The target is a bacterial bifunctional deaminase-reductase C-terminal domain-containing protein from Eubacteriales.

Target sequence: MCKVILYIAMSLDGYIADRDGGVAWLDGDGSDCGHPGSYPDFIQTVDTVVLGYRTYHQIISELSPENWVYRGLKSYVFTHRKLLSTEEILFTDRSPADLVAELKNSSSGIWVCGGSDIANQLLEAGLIDELFISVIPTILGGGIRLFTAERSMGLMLLSVLHYNGIVEMRYRLKETPDTV

Starting nanobody, numbered sequentially rather than by an antibody scheme: QVQLVESGGGSVQAGGSLRLSCAASGQALNANTFGWFRQAPGKEREGVAALSLQFARLYYADSVKGRFTVSLDNAKNTVYLQMNSLKPEDTALYYCAASWGVGSRLLRPEFWSYWGQGTQVTVSA

The two are predicted to dock like this:
């Protein structure tokens, strides 16, 4: 019923940010700028977004707090900082695995927005149901890897979409447990 | 049919502020990126600011960093450009745009799909 979806972009060589932590490379090749991709349909499937503090801070650094870009979603920001929560933005020092497992009981769909640390903690806990990965037509050669798990995980391909030089891949994680 | 409508332009003295609004409708509501561009007389259209919803990223031209802020009100389907500390060099026709593109090319007008008709901003010395 409730799906936990990692919806995120990476370079062709598997990075979500360059060596300086920058994201200026998140760019299509210009071949089909009119195609909406999967975002309009995807955003209708979730009511909750979870993200790390670094991602949160990047969003708000140039905007007022009253103009939260994901208004209408319940937003959870993982941080050890003591910040005041609002009705829309909840700051928490709980582990991502514990919180997401709890949220699955009350949410219609959960968007894991980033970054790498949050995504990998949820993957290791077996709490990601689907991967929606946009592959950007760029080789970064280094930076922050999306996947840092040291064990293999099997995937089932659900769909592929391409536009503007971007390849969107949708996978479901197989339920095959690790063997001893 | 017009899917992006700008408003809020006008005349202001240097150092003043203006807030531009862009109401989105129709297919523009499905865009994952919104932006502001400007064109001064005799010059090429240039990117000013952009907001990617899909990747939660903001982009600003160097000439406006720290002075201009882009924001979105989802309830009103309206994108804003708050312009502070205006200079005569900011005088231009300002366009709202929408796109499904991402990345640094967001500040290049050839990669954008929907355009408003523009609103004039004039900054006097």
């Amino acid at each position: 019923m409730c799906k936990v979806i990692l919806y995120i972009a990476m370079s062709l060589d598997g990075y979500i940010a360059d060596r300086d932590g920058g994201v200026a490379w998140l760019d299509g090749d210009g071949s089909d700028c009119g195609h909406p991709g999967s975002y309009p349909d995807f955003i209708q499937t979730v009511d909750t977004v979870v993200l790390g503090y670094r991602t949160y801070h990047q969003i708000i650094s140039e905007l007022s707090p009253e103009n939260w870009v994901y208004r209408g979603l319940k937003s959870y920001v993982f941080t050890h900082r003591k910040l005041l929560s609002t009705e829309e933005i909840l700051f928490t020092d709980r582990s991502p695995a514990d919180l997401v497992a709890e949220l699955k009981n009350s949410s219609s769909g959960i968007w894991v927005c980033g970054g790498s640390d949050i995504a990998n903690q949820l993957l290791e806990a077996g709490l990601i149901d689907e991967l929606f990965i946009s592959v950007i037509p760029t080789i970064l050669g280094g930076g922050i890897r999306l996947f840092t798990a040291e064990r293999s995980m099997g995937l089932m391909l659900l769909s592929v979409l391409h536009y503007n030089g971007i390849v969107e891949m949708r996978y479901r994680l197989k339920e095959t447990p690790d063997t001893v | 049919q017009v899917q992006l409508v700008e408003s809020g332009g006008g005349s202001v003295q240097a150092g003043g502020s203006l807030r531009l609004s862009c109401a989105a409708s129709g297919q523009a509501l499905n865009a994952n990126t919104f932006g502001w561009f400007r064109q001064a007389p005799g010059k090429e259209r240039e990117g000013v600011a952009a907001l990617s919803l899909q990747f939660a990223r903001l982009y600003y031209a160097d000439s406006v960093k720290g002075r201009f802020t882009v924001s979105l009100d989802n309830a009103k389907n309206t994108v804003y450009l708050q312009m502070n500390s205006l200079k005569p060099e900011d005088t231009a026709l300002y366009y709202c745009a929408a796109s499904w593109g991402v990345g640094s090319r967001l500040l290049r007008p050839e990669f954008w799909s929907y355009w408003g008709q523009g609103t004039q901003v004039t900054v006097s010395a």

All structures and binding effects described here are computed, not measured in a laboratory.

Q: How does the starting binder respond to R57Y in CDR2, with W100F and S104G in CDR3?

A: The mutant is expected to enhance affinity and becomes the incumbent, the design on which further substitutions are made. Binder Y57 keeps arginine's contact with target V23 and adds target L26, so an uncharged ring may suit this hydrophobic patch better. Binder F100 covers target G34, H35 and P36 as tryptophan did, while G104, like serine, only grazes the target. Binder Y59 gains target A24, although binder F55 and L58 lose target L26 and L63, respectively.

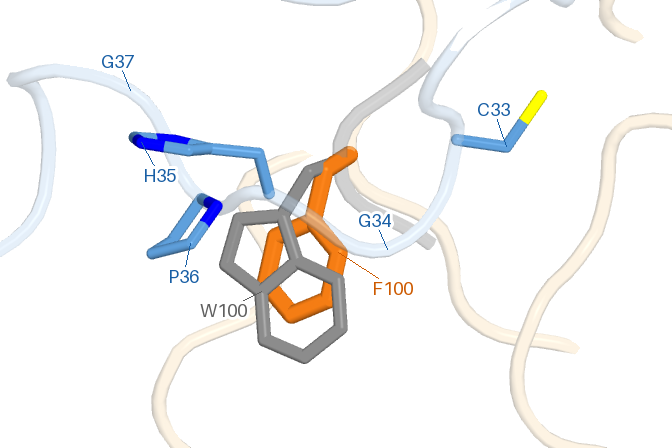
W100F beside target C33 through G37, with the old side chain gray, the new one orange and target residues blue. The close-ups each come from a single predicted structure, whose polar contacts are dashed; the text counts only contacts that most of the models share.

Q: What follows from adding F55M, Y57E and L58V in CDR2 and F111Y in CDR3?

A: The combination is predicted to be strongly deleterious, so the incumbent stays. No reliable binding pose emerges, leaving only the old contacts as evidence. Binder F55 lay against target I8, A9 and S134, and binder Y57 against target V23 and L26. Removing these rings and bringing a charge to the hydrophobic patch may be costly.

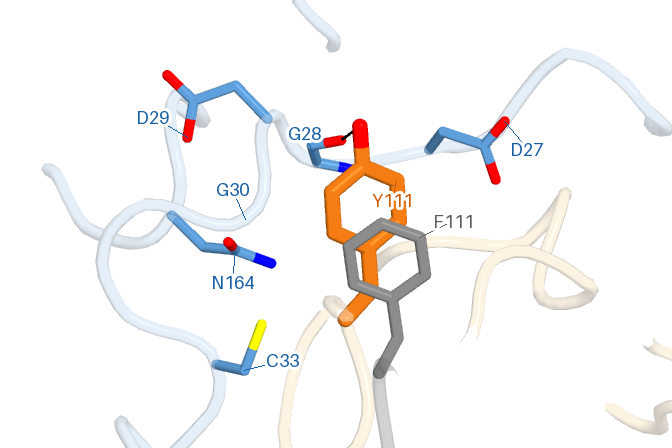
F111Y near target D29, G30, C33 and N164.

Q: What do L53I and A56I in CDR2 do alongside F100D and F111Y in CDR3?

A: They are predicted to be roughly neutral and are not kept. Binder I53 retains target V69 and a backbone hydrogen bond to target Y70, but stops packing against target Y39 and Y70. Binder D100 keeps only target P36, and binder Y111 sits as phenylalanine did. A new salt bridge from binder R19 to target E66, with added packing on target L63, may offset the losses.

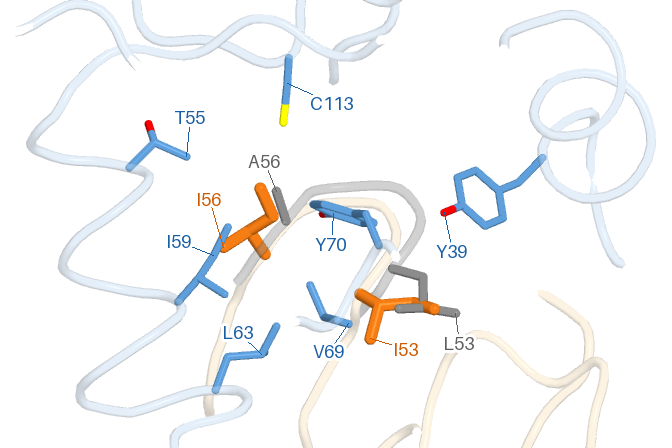
A56I and L53I among target Y39, I59, L63, V69 and Y70.

Q: How does a mutant spanning all three CDRs, with N32L, L53I, L58T and V102A, compare?

A: It is predicted to be beneficial and takes over as the incumbent. Where binder L58 touched target I59, T58 hydrogen-bonds to target E62 through both backbone and side chain, a hydroxyl being a natural partner for a carboxylate. The pose shifts, bringing binder A28 and A31 onto target P36, while binder L32, I53 and A102 make less contact than their predecessors. The new bonds may contribute, but no substitution is tested alone.

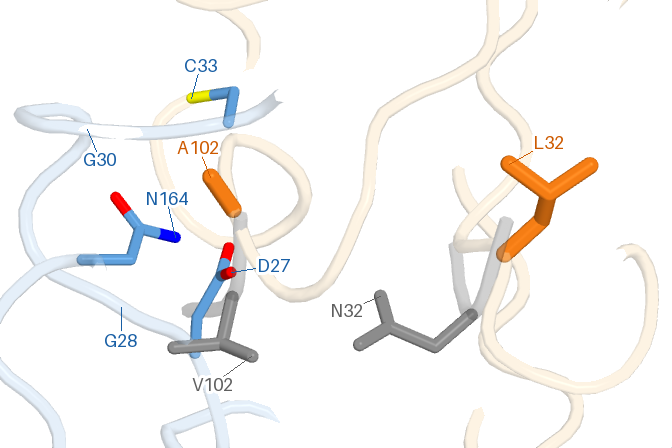
V102A and N32L with target D27, G28, G30, C33 and N164, the two binders overlaid.

Q: What is the effect of I53F, Y57F and F111S?

A: These substitutions are expected to reduce affinity and are dropped. Binder F53 reaches target Y39 and V69, but binder F57 lacks the hydroxyl that bonded to the backbone of target L26, and binder S111 only brushes target G30. The binder also shifts, losing CDR1 contacts with target P36 and Y39. Those losses apparently outweigh the new packing.

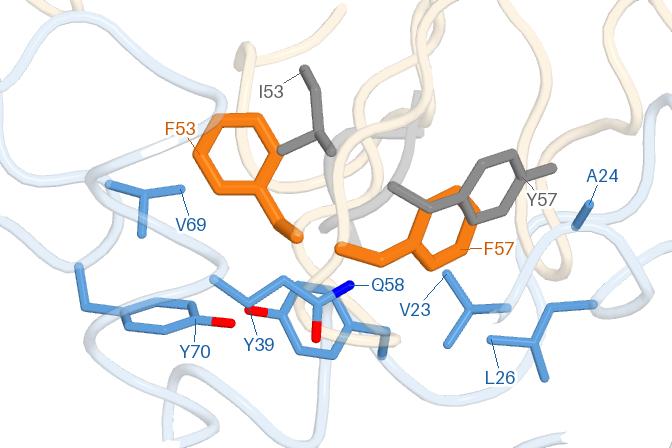
Y57F and I53F with target V23, A24, L26, Y39, V69 and Y70.

Q: Suppose the incumbent receives A28S in CDR1, L51D in CDR2 and G103F in CDR3. What happens?

A: A large reduction in affinity is expected, and the incumbent stands. The mutant cannot be placed with confidence. Binder L51 rested on target L63, a poor partner for a charged aspartate. Binder G103 made a backbone hydrogen bond to target D27, a close approach that may leave no room for a ring.

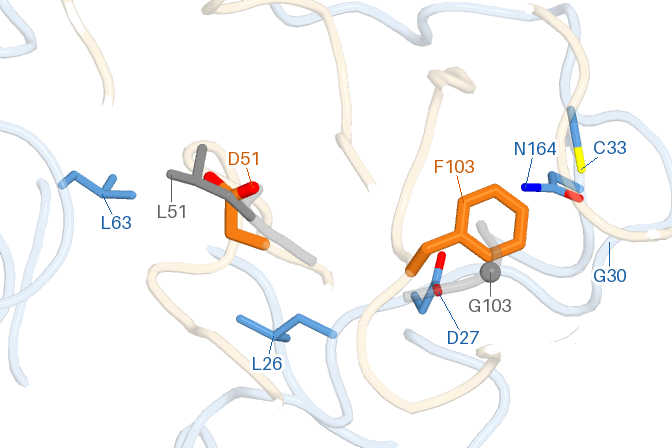
G103F and L51D with target L26, D27, L63 and N164.

Q: Where do S52L, Y57F and F111P leave the design?

A: The set is predicted to be deleterious and is not adopted. Binder F57 again loses the hydrogen bond to target L26, binder P111 gives up target G30, and binder L52 adds almost no contact. The pose moves, gaining contacts along target E62 to S64 but taking binder A28 and A31 off target P36. Both Y57F mutants also replace F111, so the two effects cannot be separated.

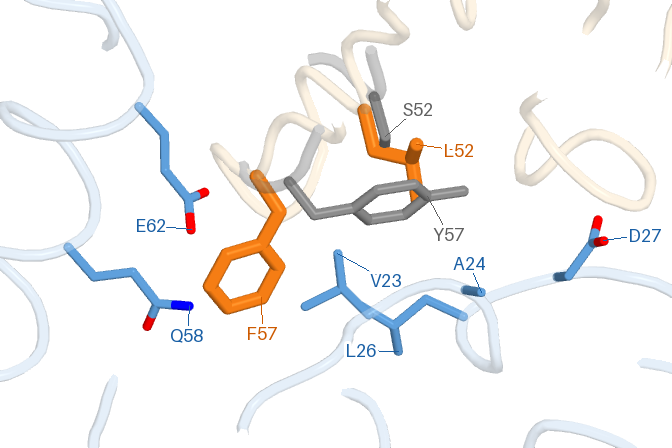
Y57F and S52L near target V23, A24, L26, D27 and E62.

Q: What about L51A together with F100A, G104R and F111K in CDR3?

A: This mutant is expected to reduce affinity sharply, leaving the incumbent in place. Binder A51 scarcely reaches target L63, and binder A100 no longer covers target P36. Binder R104 touches target A24 but forfeits glycine's backbone hydrogen bond to target D27. Although this target loop is acidic, neither new positive charge forms a salt bridge, so little seems to repay the losses.

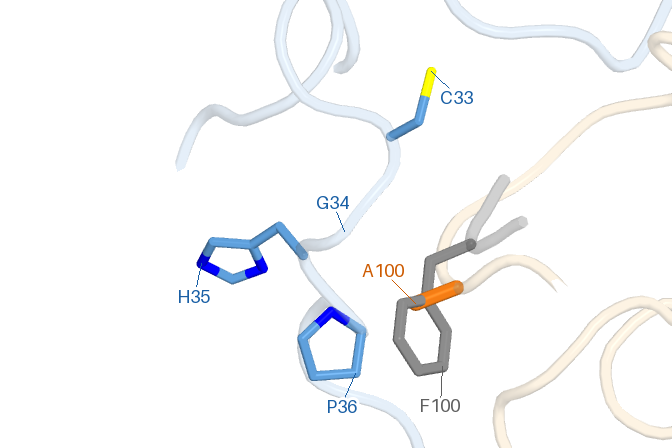
F100A beside target C33, G34, H35 and P36.

Q: How do F55N and Y59F in CDR2 fare with F100A?

A: They are predicted to be highly deleterious and are discarded. With no dependable pose, the new contacts are unknown. Binder F55 had nestled against target A9 and L26, nonpolar partners that probably suit asparagine poorly, and binder F100 had covered target G34 to P36. Binder Y59 was only in glancing contact with target A24.

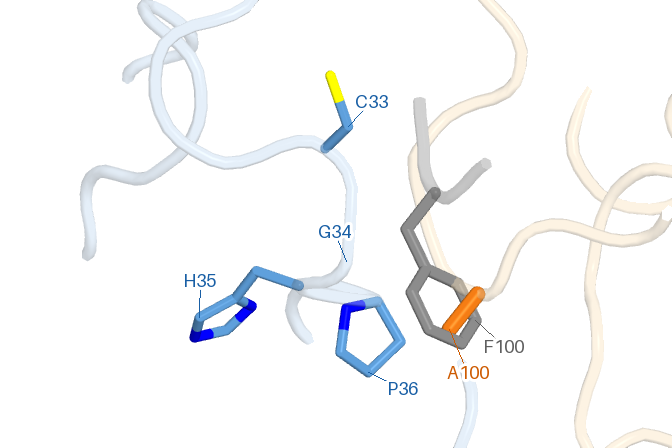
F100A and the target loop from C33 to P36.

Q: What comes of L51Y, Q54I and Y57N in CDR2, plus A102M in CDR3?

A: Predicted affinity falls steeply, so the incumbent is unchanged. No convincing complex is found. Tyrosine may be too bulky where binder L51 met target L63, and methionine may crowd the space between binder A102 and target D27, C33 and N164. The old contacts cannot identify the cause.

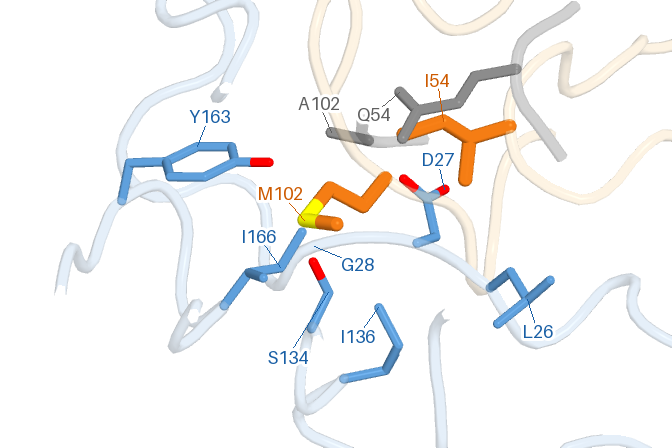
A102M and Q54I with target L26, D27, I136, Y163 and I166.

Q: How does the incumbent take A31L, Q54P and F100Y, one in each CDR?

A: The mutant is predicted to be strongly deleterious and is set aside. Binder Y100 preserves phenylalanine's contacts, and binder L31 trades target P36 for Y39. Binder P54 loses glutamine's packing against target Y39, and binder N30 loses that partner too. Proline restricts the backbone and removes its amide hydrogen, which could distort CDR2.

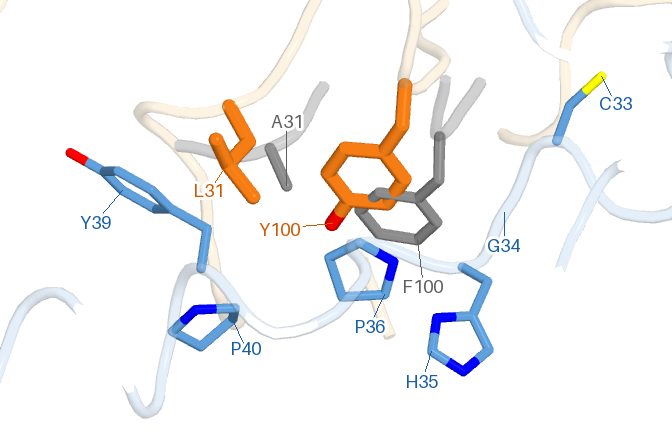
F100Y and A31L beside target C33 to P36, Y39 and P40.

Q: And if A31L comes with Q54A and Y57A?

A: This combination is expected to enhance affinity greatly and becomes the incumbent. Binder A54 still meets target Y39, whereas binder L31 has no lasting contact and binder A57 only skims target V23 and L63. The pose shifts so that binder L32 settles onto target P36 and Y39, and binder R19 forms a salt bridge with target E66. Smaller CDR2 side chains may permit this seating, even though binder T58 loses its backbone bond to target E62. Tyrosine's hydrogen bond at binder position 57 is evidently dispensable here, and Q54P now looks a likelier culprit than A31L in the previous mutant.

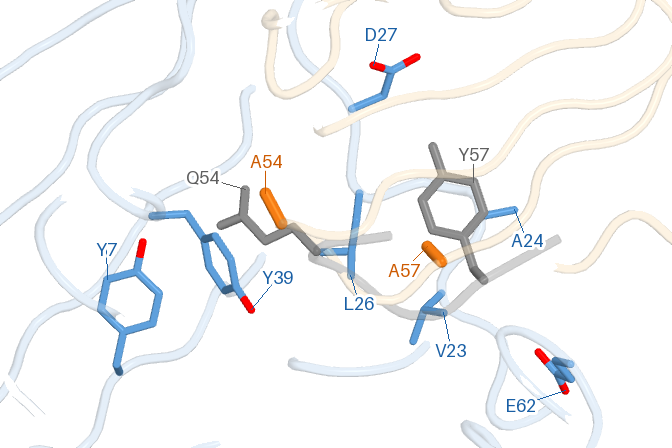
Y57A and Q54A among target Y7, V23, A24, L26 and Y39.

Q: What results from the CDR3 substitutions G101F, G103P and G104V?

A: They are expected to reduce affinity severely, and none is retained. The mutant has no trustworthy pose. In the incumbent, the backbones of binder G103 and G104 hydrogen-bond to target N164 and D27, respectively. Glycine allows tight turns and close approaches that bulky or rigid residues probably prevent.

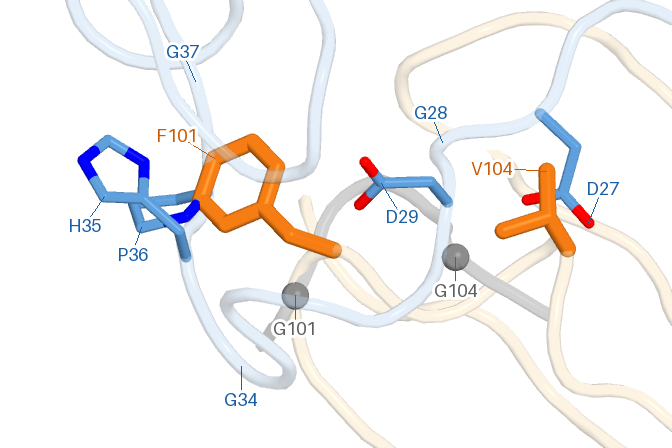
G101F and G104V with target D27 to D29 and G34 to G37.

Q: What do I53R, T58N and F100M bring?

A: The prediction is strongly deleterious, and the incumbent holds. How this mutant would bind is unresolved. Binder I53 had leaned on target Y39 and binder T58 on target L63, so more polar replacements may fit badly. Binder F100 was making only light contact, which offers little explanation for any effect of methionine.

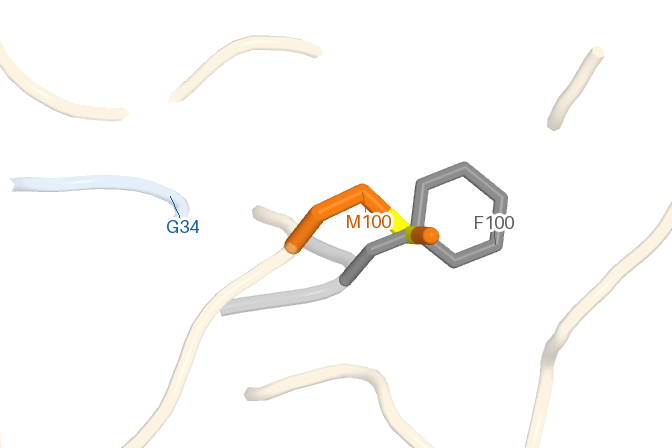
F100M near target G34.

Q: How do L32I, L51V, A57K and R105Y change matters?

A: Together they are expected to reduce affinity greatly and are not carried forward. Binder I32 and V51 keep the same partners, binder K57 reaches target A24 and L26, and binder Y105 exchanges a backbone bond to target D27 for bonds to target G28 and D29. The salt bridge from binder R19 to target E66 disappears. That loss, a lysine on a nonpolar patch and the removal of arginine beside an acidic loop may all matter, though the contacts do not clearly explain so large a drop.

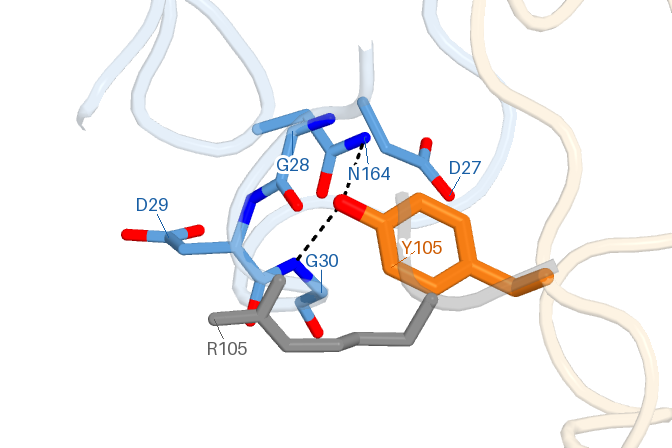
R105Y beside target D27, G28, D29, G30 and N164.

The best design overall carries A31L, N32L, L53I, Q54A, R57A, L58T, W100F, V102A and S104G. It is predicted to bind far better than the starting nanobody, with a confidently modelled interface.

Final sequence: QVQLVESGGGSVQAGGSLRLSCAASGQALNLLTFGWFRQAPGKEREGVAALSIAFAATYYADSVKGRFTVSLDNAKNTVYLQMNSLKPEDTALYYCAASFGAGGRLLRPEFWSYWGQGTQVTVSA

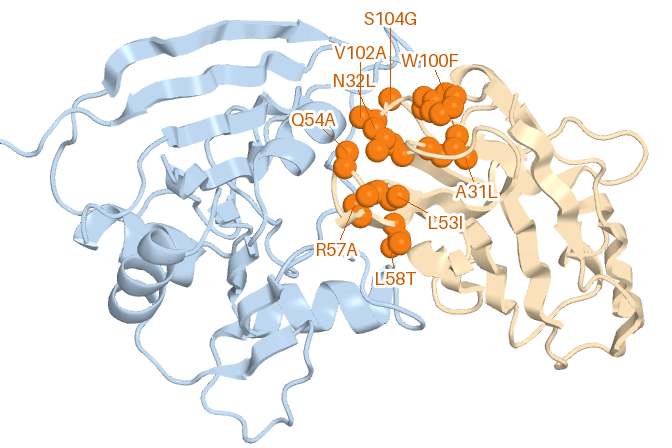
The final complex, with the target pale blue, the binder pale orange and side chains that differ from the start as orange spheres.

Against this target, the predictions favor hydrophobic cover for several patches. Binder L32, I53 and A54 gather around target Y39, with L32 also reaching target P36 and P40. Binder L51 and T58 meet target L63, while the aromatic binder residues F55 and Y59 cover target L26 and D27. Small side chains at binder positions 54 and 57 accompany the best pose.

In CDR3, the predictions favor small residues whose backbones can approach closely: binder A102, G103 and G104 hydrogen-bond to target H35, N164 and D27, respectively. Binder R105 lies along target D27 and D29, and binder F111 against target C33. The framework contributes too, through the salt bridge from binder R19 to target E66 and contacts from binder S71 to A75.

The predictions disfavor combinations that put charged or strongly polar residues at binder positions 51, 53 or 55, proline at 54, a nonaromatic residue at 111, or bulk in place of the CDR3 glycines. Because every mutant carries several substitutions, each single-position preference remains an inference.